Researcher: What surface of the target does this minibinder cover?

Modeller: The target is an IDEAL domain-containing protein from Eubacteriales. The binder lies across its strands and neighbouring loops and reaches onto a helix, meeting a mix of hydrophobic, polar and charged side chains.

Researcher: Here is the target: MNILDNAYGDTIEARLRYIGATDIKKIHGILYFIEFEIDDNLKVSYTYNINSKNKYYLQRIKPYPIPEGIFDKEYEIVSFIEKDIKKFMNAKKSNNFDLFLKITDELNTISFDIEELFLNYNIDKMDLDKLKFELDNILNLFERSKNRSPKIDILDK

And the starting binder: MTPEDRRILNALYLIAEDVSMQEFTLSEYGEIGEIIVDLFVPDLSPADAASAAAEIKEVLAEMGAGPEPPTRADLREVARQLLDILKRYRERQ

This is the structural model for those sequences.
């Protein structure tokens, strides 16, 4: 019998359904695949895993994959997901949401391509310097855009 | 490789990492395989979905049977194998 699974799994499952999870699949009581269907064109999904030290691992799988973190307590997972889902519900309303998703795809491609280029090709310093320069410009653009843009305060309403 | 395929590859890497942290039964690897198919190729016929899930099950079970935890390179290879399976079944449509 997996006592840890029963104590944590049943409680978190109820909480996730309360905040709108449309599908929850539990494997062996220590691995969850969780899905929120925001609308016909947007699903947000996660994996949630508990290790032998009672640390909670959360990863977002859709709409784009990212490790979210390691948490000490189960309620932190549910709170994090609730805030994340609210952000996506708001972001989906933007005319720029599809552009945002394309940007995430391009960033992912750059990450793969930089590793492939450096590890599998004999790239010269000039090309690496150009790549670094362009990436630095992108980072500066992020800072300028953040400084110019009003902050969204969804979670305080 | 398309941007979509790269996104799925990275997602499969994260899933493989999660799966590698635990010991699962063959039946549980099968359930995970069904979930992966539903996540990434949800439009397959029931027969094709079952066949794809069975292939994924074998890849995950082989990863889990190793005497040592998989390295990052091992996880990348698993993710590539899973993507290749999903792409083959997607192309049948």
């Amino acid at each position: 019998m997996n006592i840890l699974d029963n104590a944590y799994g049943d409680t978190i499952e109820a909480r996730l359904r309360y905040i709108g999870a449309t599908d929850i699949k539990k494997i062996h009581g220590i691995l969850y695949f969780i899905e929120f269907e925001i609308d016909d064109n947007l699903k947000v999904s996660y994996t949630y895993n508990i290790n032998s030290k009672n640390k909670y691992y959360l990863q977002r799988i859709k709409p784009y994959p990212i490790p979210e973190g390691i948490f000490d307590k189960e309620y932190e997972i549910v709170s994090f997901i609730e805030k994340d889902i609210k952000k996506f519900m708001n972001a989906k309303k933007s005319n720029n949401f599809d552009l945002f998703l394309k940007i995430t795809d391009e960033l992912n491609t750059i990450s793969f391509d930089i590793e492939e280029l450096f590890l599998n090709y004999n790239i010269d310093k000039m090309d690496l310097d150009k790549l670094k320069f362009e990436l630095d410009n992108i980072l500066n653009l992020f800072e300028r855009s953040k400084n110019r843009s009003p902050k969204i305060d969804i979670l305080d309403k | 490789m398309t941007p979509e395929d790269r996104r799925i590859l990275n997602a499969l890497y994260l899933i493989a990492e999660d799966v590698s942290m635990q010991e699962f039964t063959l039946s549980e690897y099968g359930e995970i395989g069904e979930i992966i198919v539903d996540l990434f190729v949800p439009d397959l016929s029931p027969a094709d979905a079952a066949s794809a899930a069975a292939e994924i099950k074998e890849v995950l079970a082989e990863m889990g049977a190793g005497p040592e935890p998989p390295t990052r390179a091992d996880l990348r290879e698993v993710a590539r194998q899973l993507l290749d399976i999903l792409k083959r079944y997607r192309e049948r449509q």

How do they fit together?

Modeller: The binder's first helix runs from the target's helical residues D105 and F112, past P65, to the strand residues Q59 and N49. A loop and the second helix cover the target's I27, L31 and F33. All structures and binding outcomes here are computed, not measured. Each round is compared with the template, the best design so far.

Researcher: What does V19M do to predicted binding?

Modeller: It weakens it. The binder's V19, in the first helix, only grazes the target's L31, and methionine does no more. Binder I32 picks up the target's F33, but the contacts don't explain the loss. We keep valine.

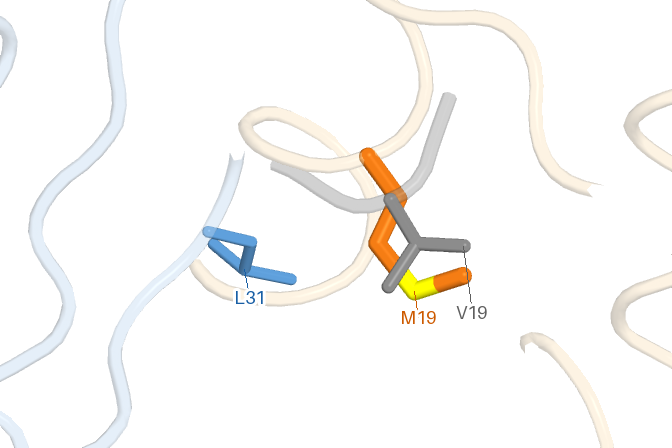
V19M beside the target's L31, with the old side chain in gray, the new in orange and target residues in blue. Only one of the repeated predictions is pictured each time, with dashes for its possible hydrogen bonds; some don't hold up in repeat predictions, and the text doesn't count them.

Researcher: R7S with A11L: good idea or bad idea?

Modeller: Bad idea; predicted binding drops sharply. In the template, binder R7 rests on the target's Y64 and P65 and forms a salt bridge with D105, while A11 sits against P65. The mutant has no reliable bound arrangement to inspect. Serine may give up too much, or leucine may crowd the proline; this pair can't tell us which.

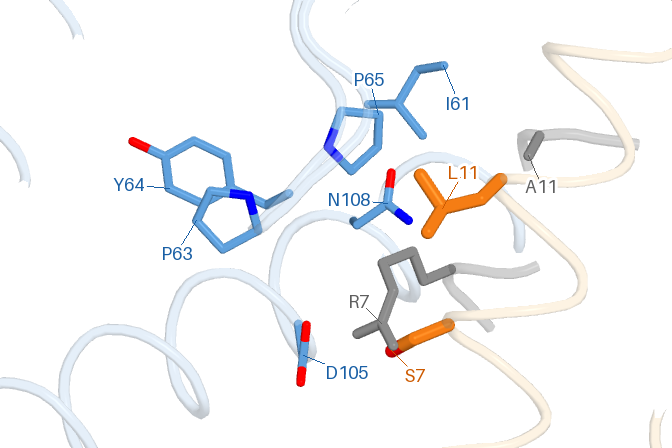
R7S and A11L near the target's Y64, P65 and D105.

Researcher: So if I introduce R7Q and L9F, does binding go down?

Modeller: Yes, it is predicted to drop. Glutamine still lies on the target's Y64 and P65, but a neutral hydrogen bond to D105 replaces the salt bridge. Phenylalanine meets the target's F112, as leucine did. Nearby, binder P3, R6 and N10 each lose a contact. Lost charge or added bulk could be responsible, and neither mutation stays.

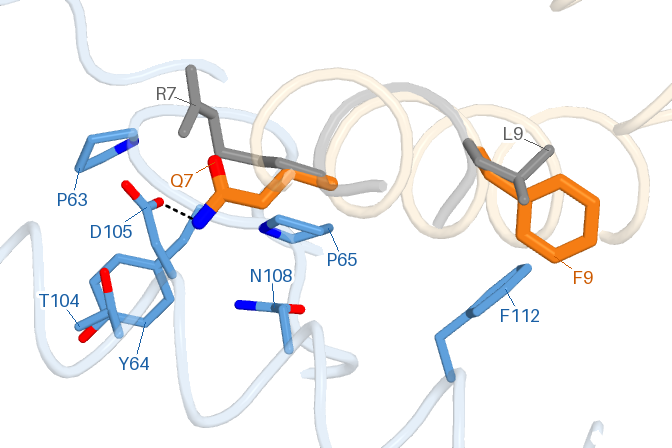
R7Q and L9F with the target's Y64, P65, D105 and F112.

Researcher: Report the expected outcome of E28R with F40Y.

Modeller: Binding is likely impaired relative to the template. Both sit in the binder's second helix. Arginine stays against the target's I27 and H28 but lacks glutamate's hydrogen bond to H28. F40 packs against the target's I61, whereas tyrosine only brushes I61 and K62. A new salt bridge from binder D38 to target K25 apparently doesn't compensate, and we keep both originals.

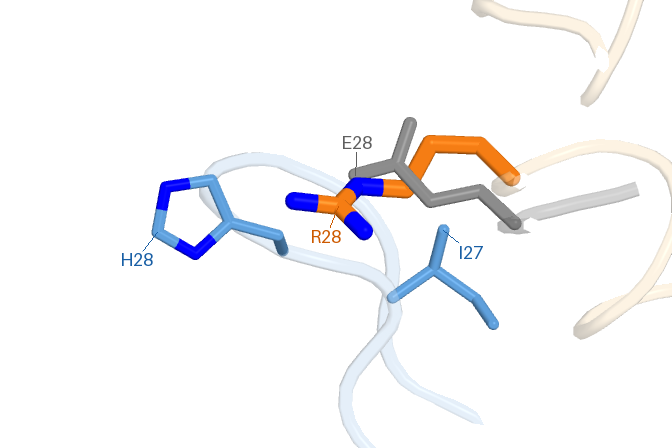
E28R beside the target's I27 and H28.

Researcher: Good or bad for binding: L9A?

Modeller: Neither, in the prediction. Alanine still touches the target's F112, suggesting that the rest of leucine's side chain adds little. With no clear gain, the template keeps L9.

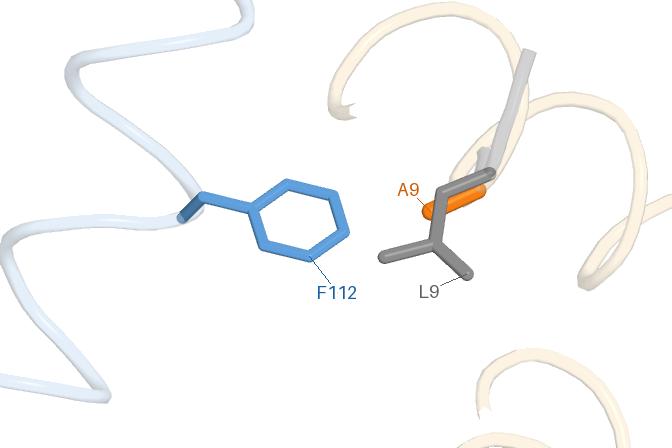
L9A next to the target's F112.

Researcher: State how L39K alters the interaction.

Modeller: The modelled interaction is diminished. Binder L39, in the second helix, covers the target's F33. Lysine keeps the backbone hydrogen bond to the target's K62 and gains a salt bridge with its E35, but leaves F33 and lies against K62. An exposed ion pair is probably poor payment for hydrophobic contact, especially beside another positive charge. Leucine stays.

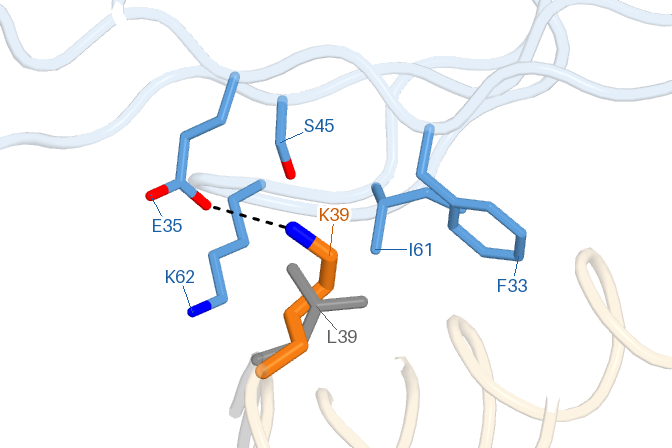
L39K among the target's F33, E35 and K62.

Researcher: What does R76K do?

Modeller: Nothing notable; predicted binding holds steady. From the binder's fourth helix, either residue forms a salt bridge with the target's E115, so the two positive side chains seem interchangeable. The template is unchanged.

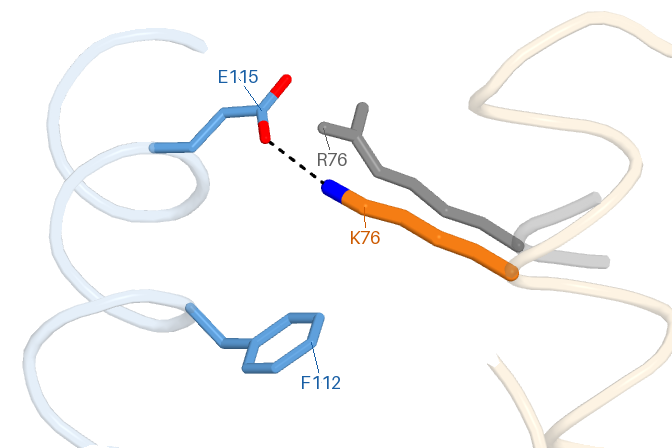
R76K with the target's F112 and E115.

Researcher: D18L with S20A: good idea or bad idea?

Modeller: Good idea; predicted affinity rises. Binder D18 touches the target's L31 and hydrogen-bonds to T47 and Q59. Leucine gives those contacts up and nestles against T47, Y48, N49, Y57 and Q59, keeping the backbone hydrogen bond to N49. Binder E17 now bonds to the target's Q59, and M21 gains N49 and N51, though L14 and Q22 each lose a hydrogen bond.

Burying a carboxylate costs hydration, so leucine plausibly suits this patch despite its polar residues. Position 20 has no lasting target contact either way, but alanine could stabilize the helix, so the credit remains unassigned. Both mutations enter the template.

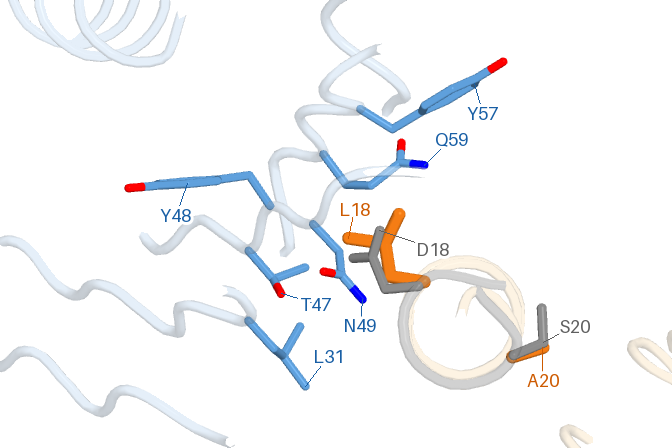
D18L and S20A, with the target's T47, Y48, N49, Y57 and Q59.

Researcher: If I now introduce R6Y, does binding go down?

Modeller: No, it is predicted to go up. Near the start of the binder's first helix, tyrosine keeps arginine's contact with the target's T109 and the backbone hydrogen bond to N108. It loses the salt bridge with D113 but reaches F112. Covering that aromatic ring seems worth more than the ion pair. Y6 is carried forward.

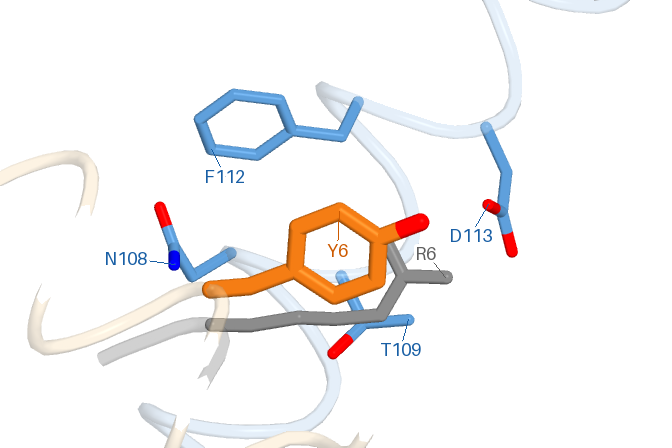
R6Y beside the target's N108, T109, F112 and D113.

Researcher: Report the expected outcome of A11Q.

Modeller: Binding is likely impaired, and severely. Glutamine keeps alanine's contact with the target's P65, reaches I61 and hydrogen-bonds to its backbone. But binder F40 loses I61, and M21 loses N49 and N51. I infer that a larger residue here disturbs how the helix seats, which would also fit the earlier round containing A11L. Alanine stays.

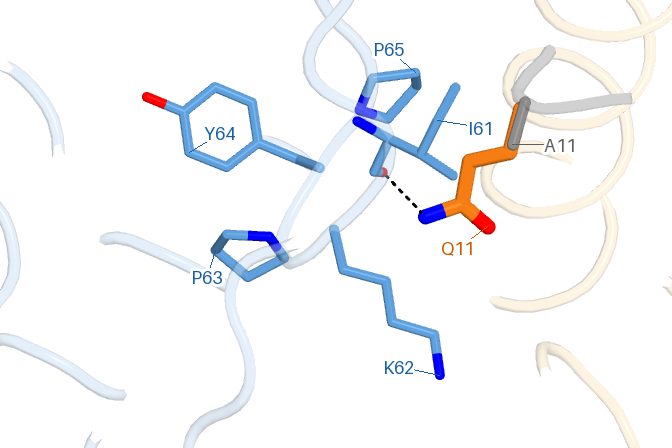
A11Q against the target's stretch from I61 to P65.

Researcher: Good or bad: L14Y with I35A?

Modeller: Bad for predicted binding. Binder L14, midway along the first helix, fits against the target's Q59, P65, I66 and P67; tyrosine misses I66. In the second helix, shortening I35 gives up the target's K25 and I27, leaving only F33. Binder D38 also comes near the target's like-charged D23. This round alone can't divide the blame, and neither mutation is kept.

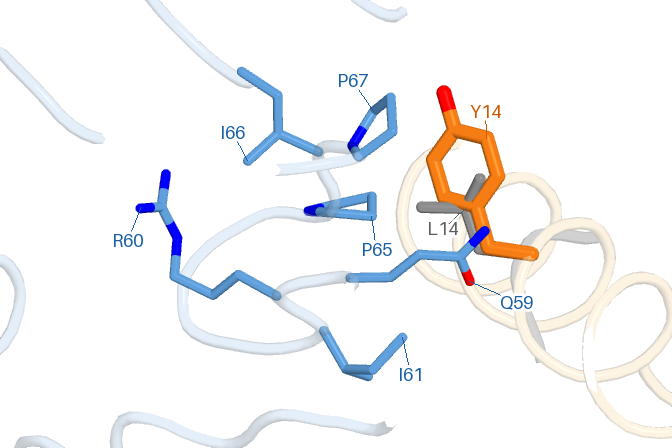
L14Y with the target's Q59, P65, I66 and P67.

Researcher: State how I35A alone alters the interaction.

Modeller: It leaves the modelled interaction about the same. Alanine again touches only the target's F33, but binder D38 pairs with K25 and L39 settles on F33, perhaps compensating. That points to L14Y as the likelier problem in the previous round. The template retains I35.

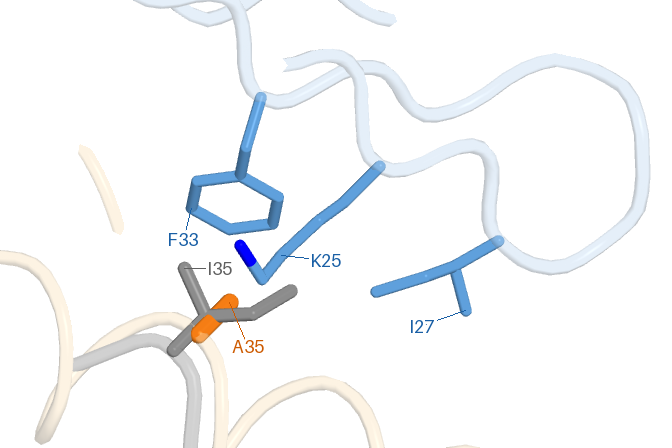
I35A near the target's K25, I27 and F33.

Researcher: What do E17Y and M21S do together?

Modeller: They weaken predicted binding. Tyrosine trades binder E17's hydrogen bond to the target's Q59 for contact with Y57. At the end of the same helix, M21 spreads over the target's N49, N51 and Y57, whereas serine offers just a hydrogen bond to N49. Either loss could matter, so E17 and M21 both remain.

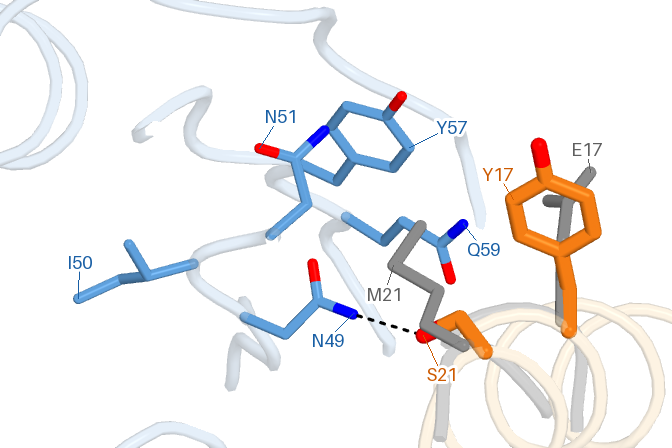
E17Y and M21S with the target's N49, N51, Y57 and Q59.

Researcher: Q22I: good idea or bad idea?

Modeller: Bad idea; predicted binding falls steeply. In the loop after the binder's first helix, glutamine rests on the target's I30. Isoleucine touches both I30 and N49, but neighbouring M21 loses N49 and N51. A branched side chain unable to hydrogen-bond may suit this turn poorly, though the contacts hardly explain so large a drop. We keep glutamine.

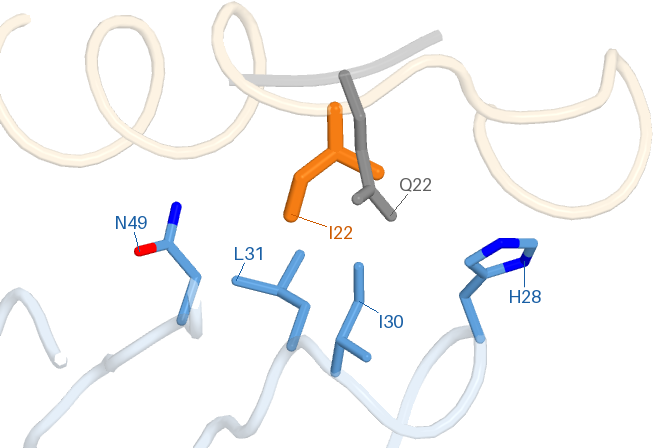
Q22I beside the target's I30 and N49.

Researcher: And with N10K, does binding go down?

Modeller: No, the prediction is that it goes up. In the template, binder N10 lies between the target's P65 and F112 and hydrogen-bonds to N108. Lysine loses that bond but keeps both packing contacts, and binder Q22 gains a hydrogen bond to the backbone of the target's I50. Lysine's long aliphatic stem may fit better, and it favors helices more than asparagine does, but the contacts don't settle the reason. K10 joins the template.

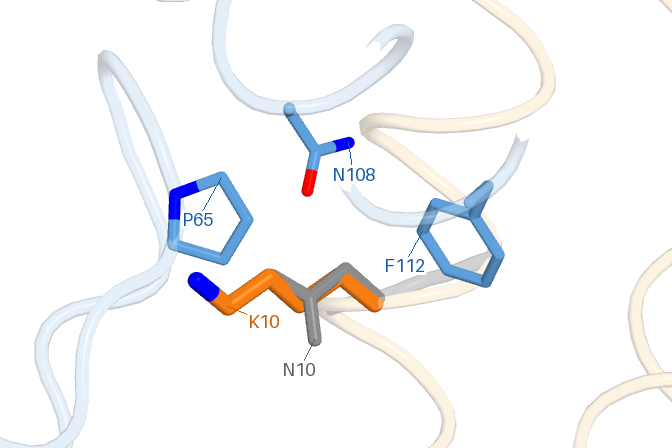
N10K among the target's P65, N108 and F112.

Researcher: Which design comes out best overall?

Modeller: The one carrying R6Y, N10K, D18L and S20A. Its predicted binding is far better than the starting design's, with a confidently modelled interface.

Its sequence is: MTPEDYRILKALYLIAELVAMQEFTLSEYGEIGEIIVDLFVPDLSPADAASAAAEIKEVLAEMGAGPEPPTRADLREVARQLLDILKRYRERQ

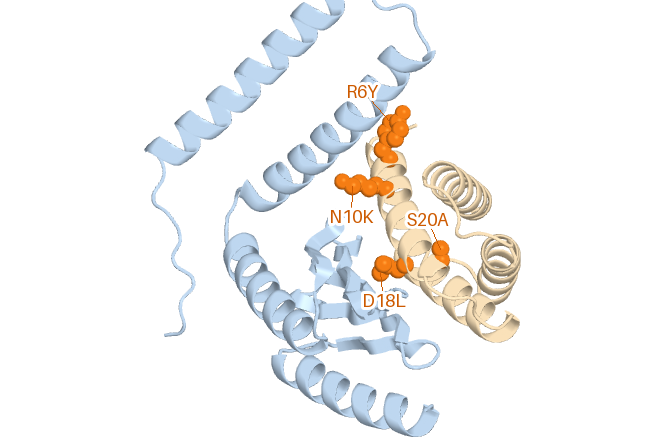
The final complex, with the target pale blue, the binder pale orange and side chains that differ from the start as orange spheres.

Researcher: So what does this target want from a binder?

Modeller: The predictions favor a closely seated first helix. That means an aromatic residue at binder position 6 and lysine at 10 against the target's F112, a small alanine at 11 against P65, and probably leucines at 14 and 18 along the loop and strands. They favor glutamine at 22 and, on the second helix, hydrophobic leucine at 39 near the target's F33.

Binder R7, E17, M21, E28 and F40 look worth preserving, though each changes only alongside another mutation. Positions 9 and 35 tolerate alanine, and 76 takes either arginine or lysine. The predictions argue against enlarging position 11, methionine at 19, isoleucine at 22, and trading hydrophobic contact for a salt bridge at 39.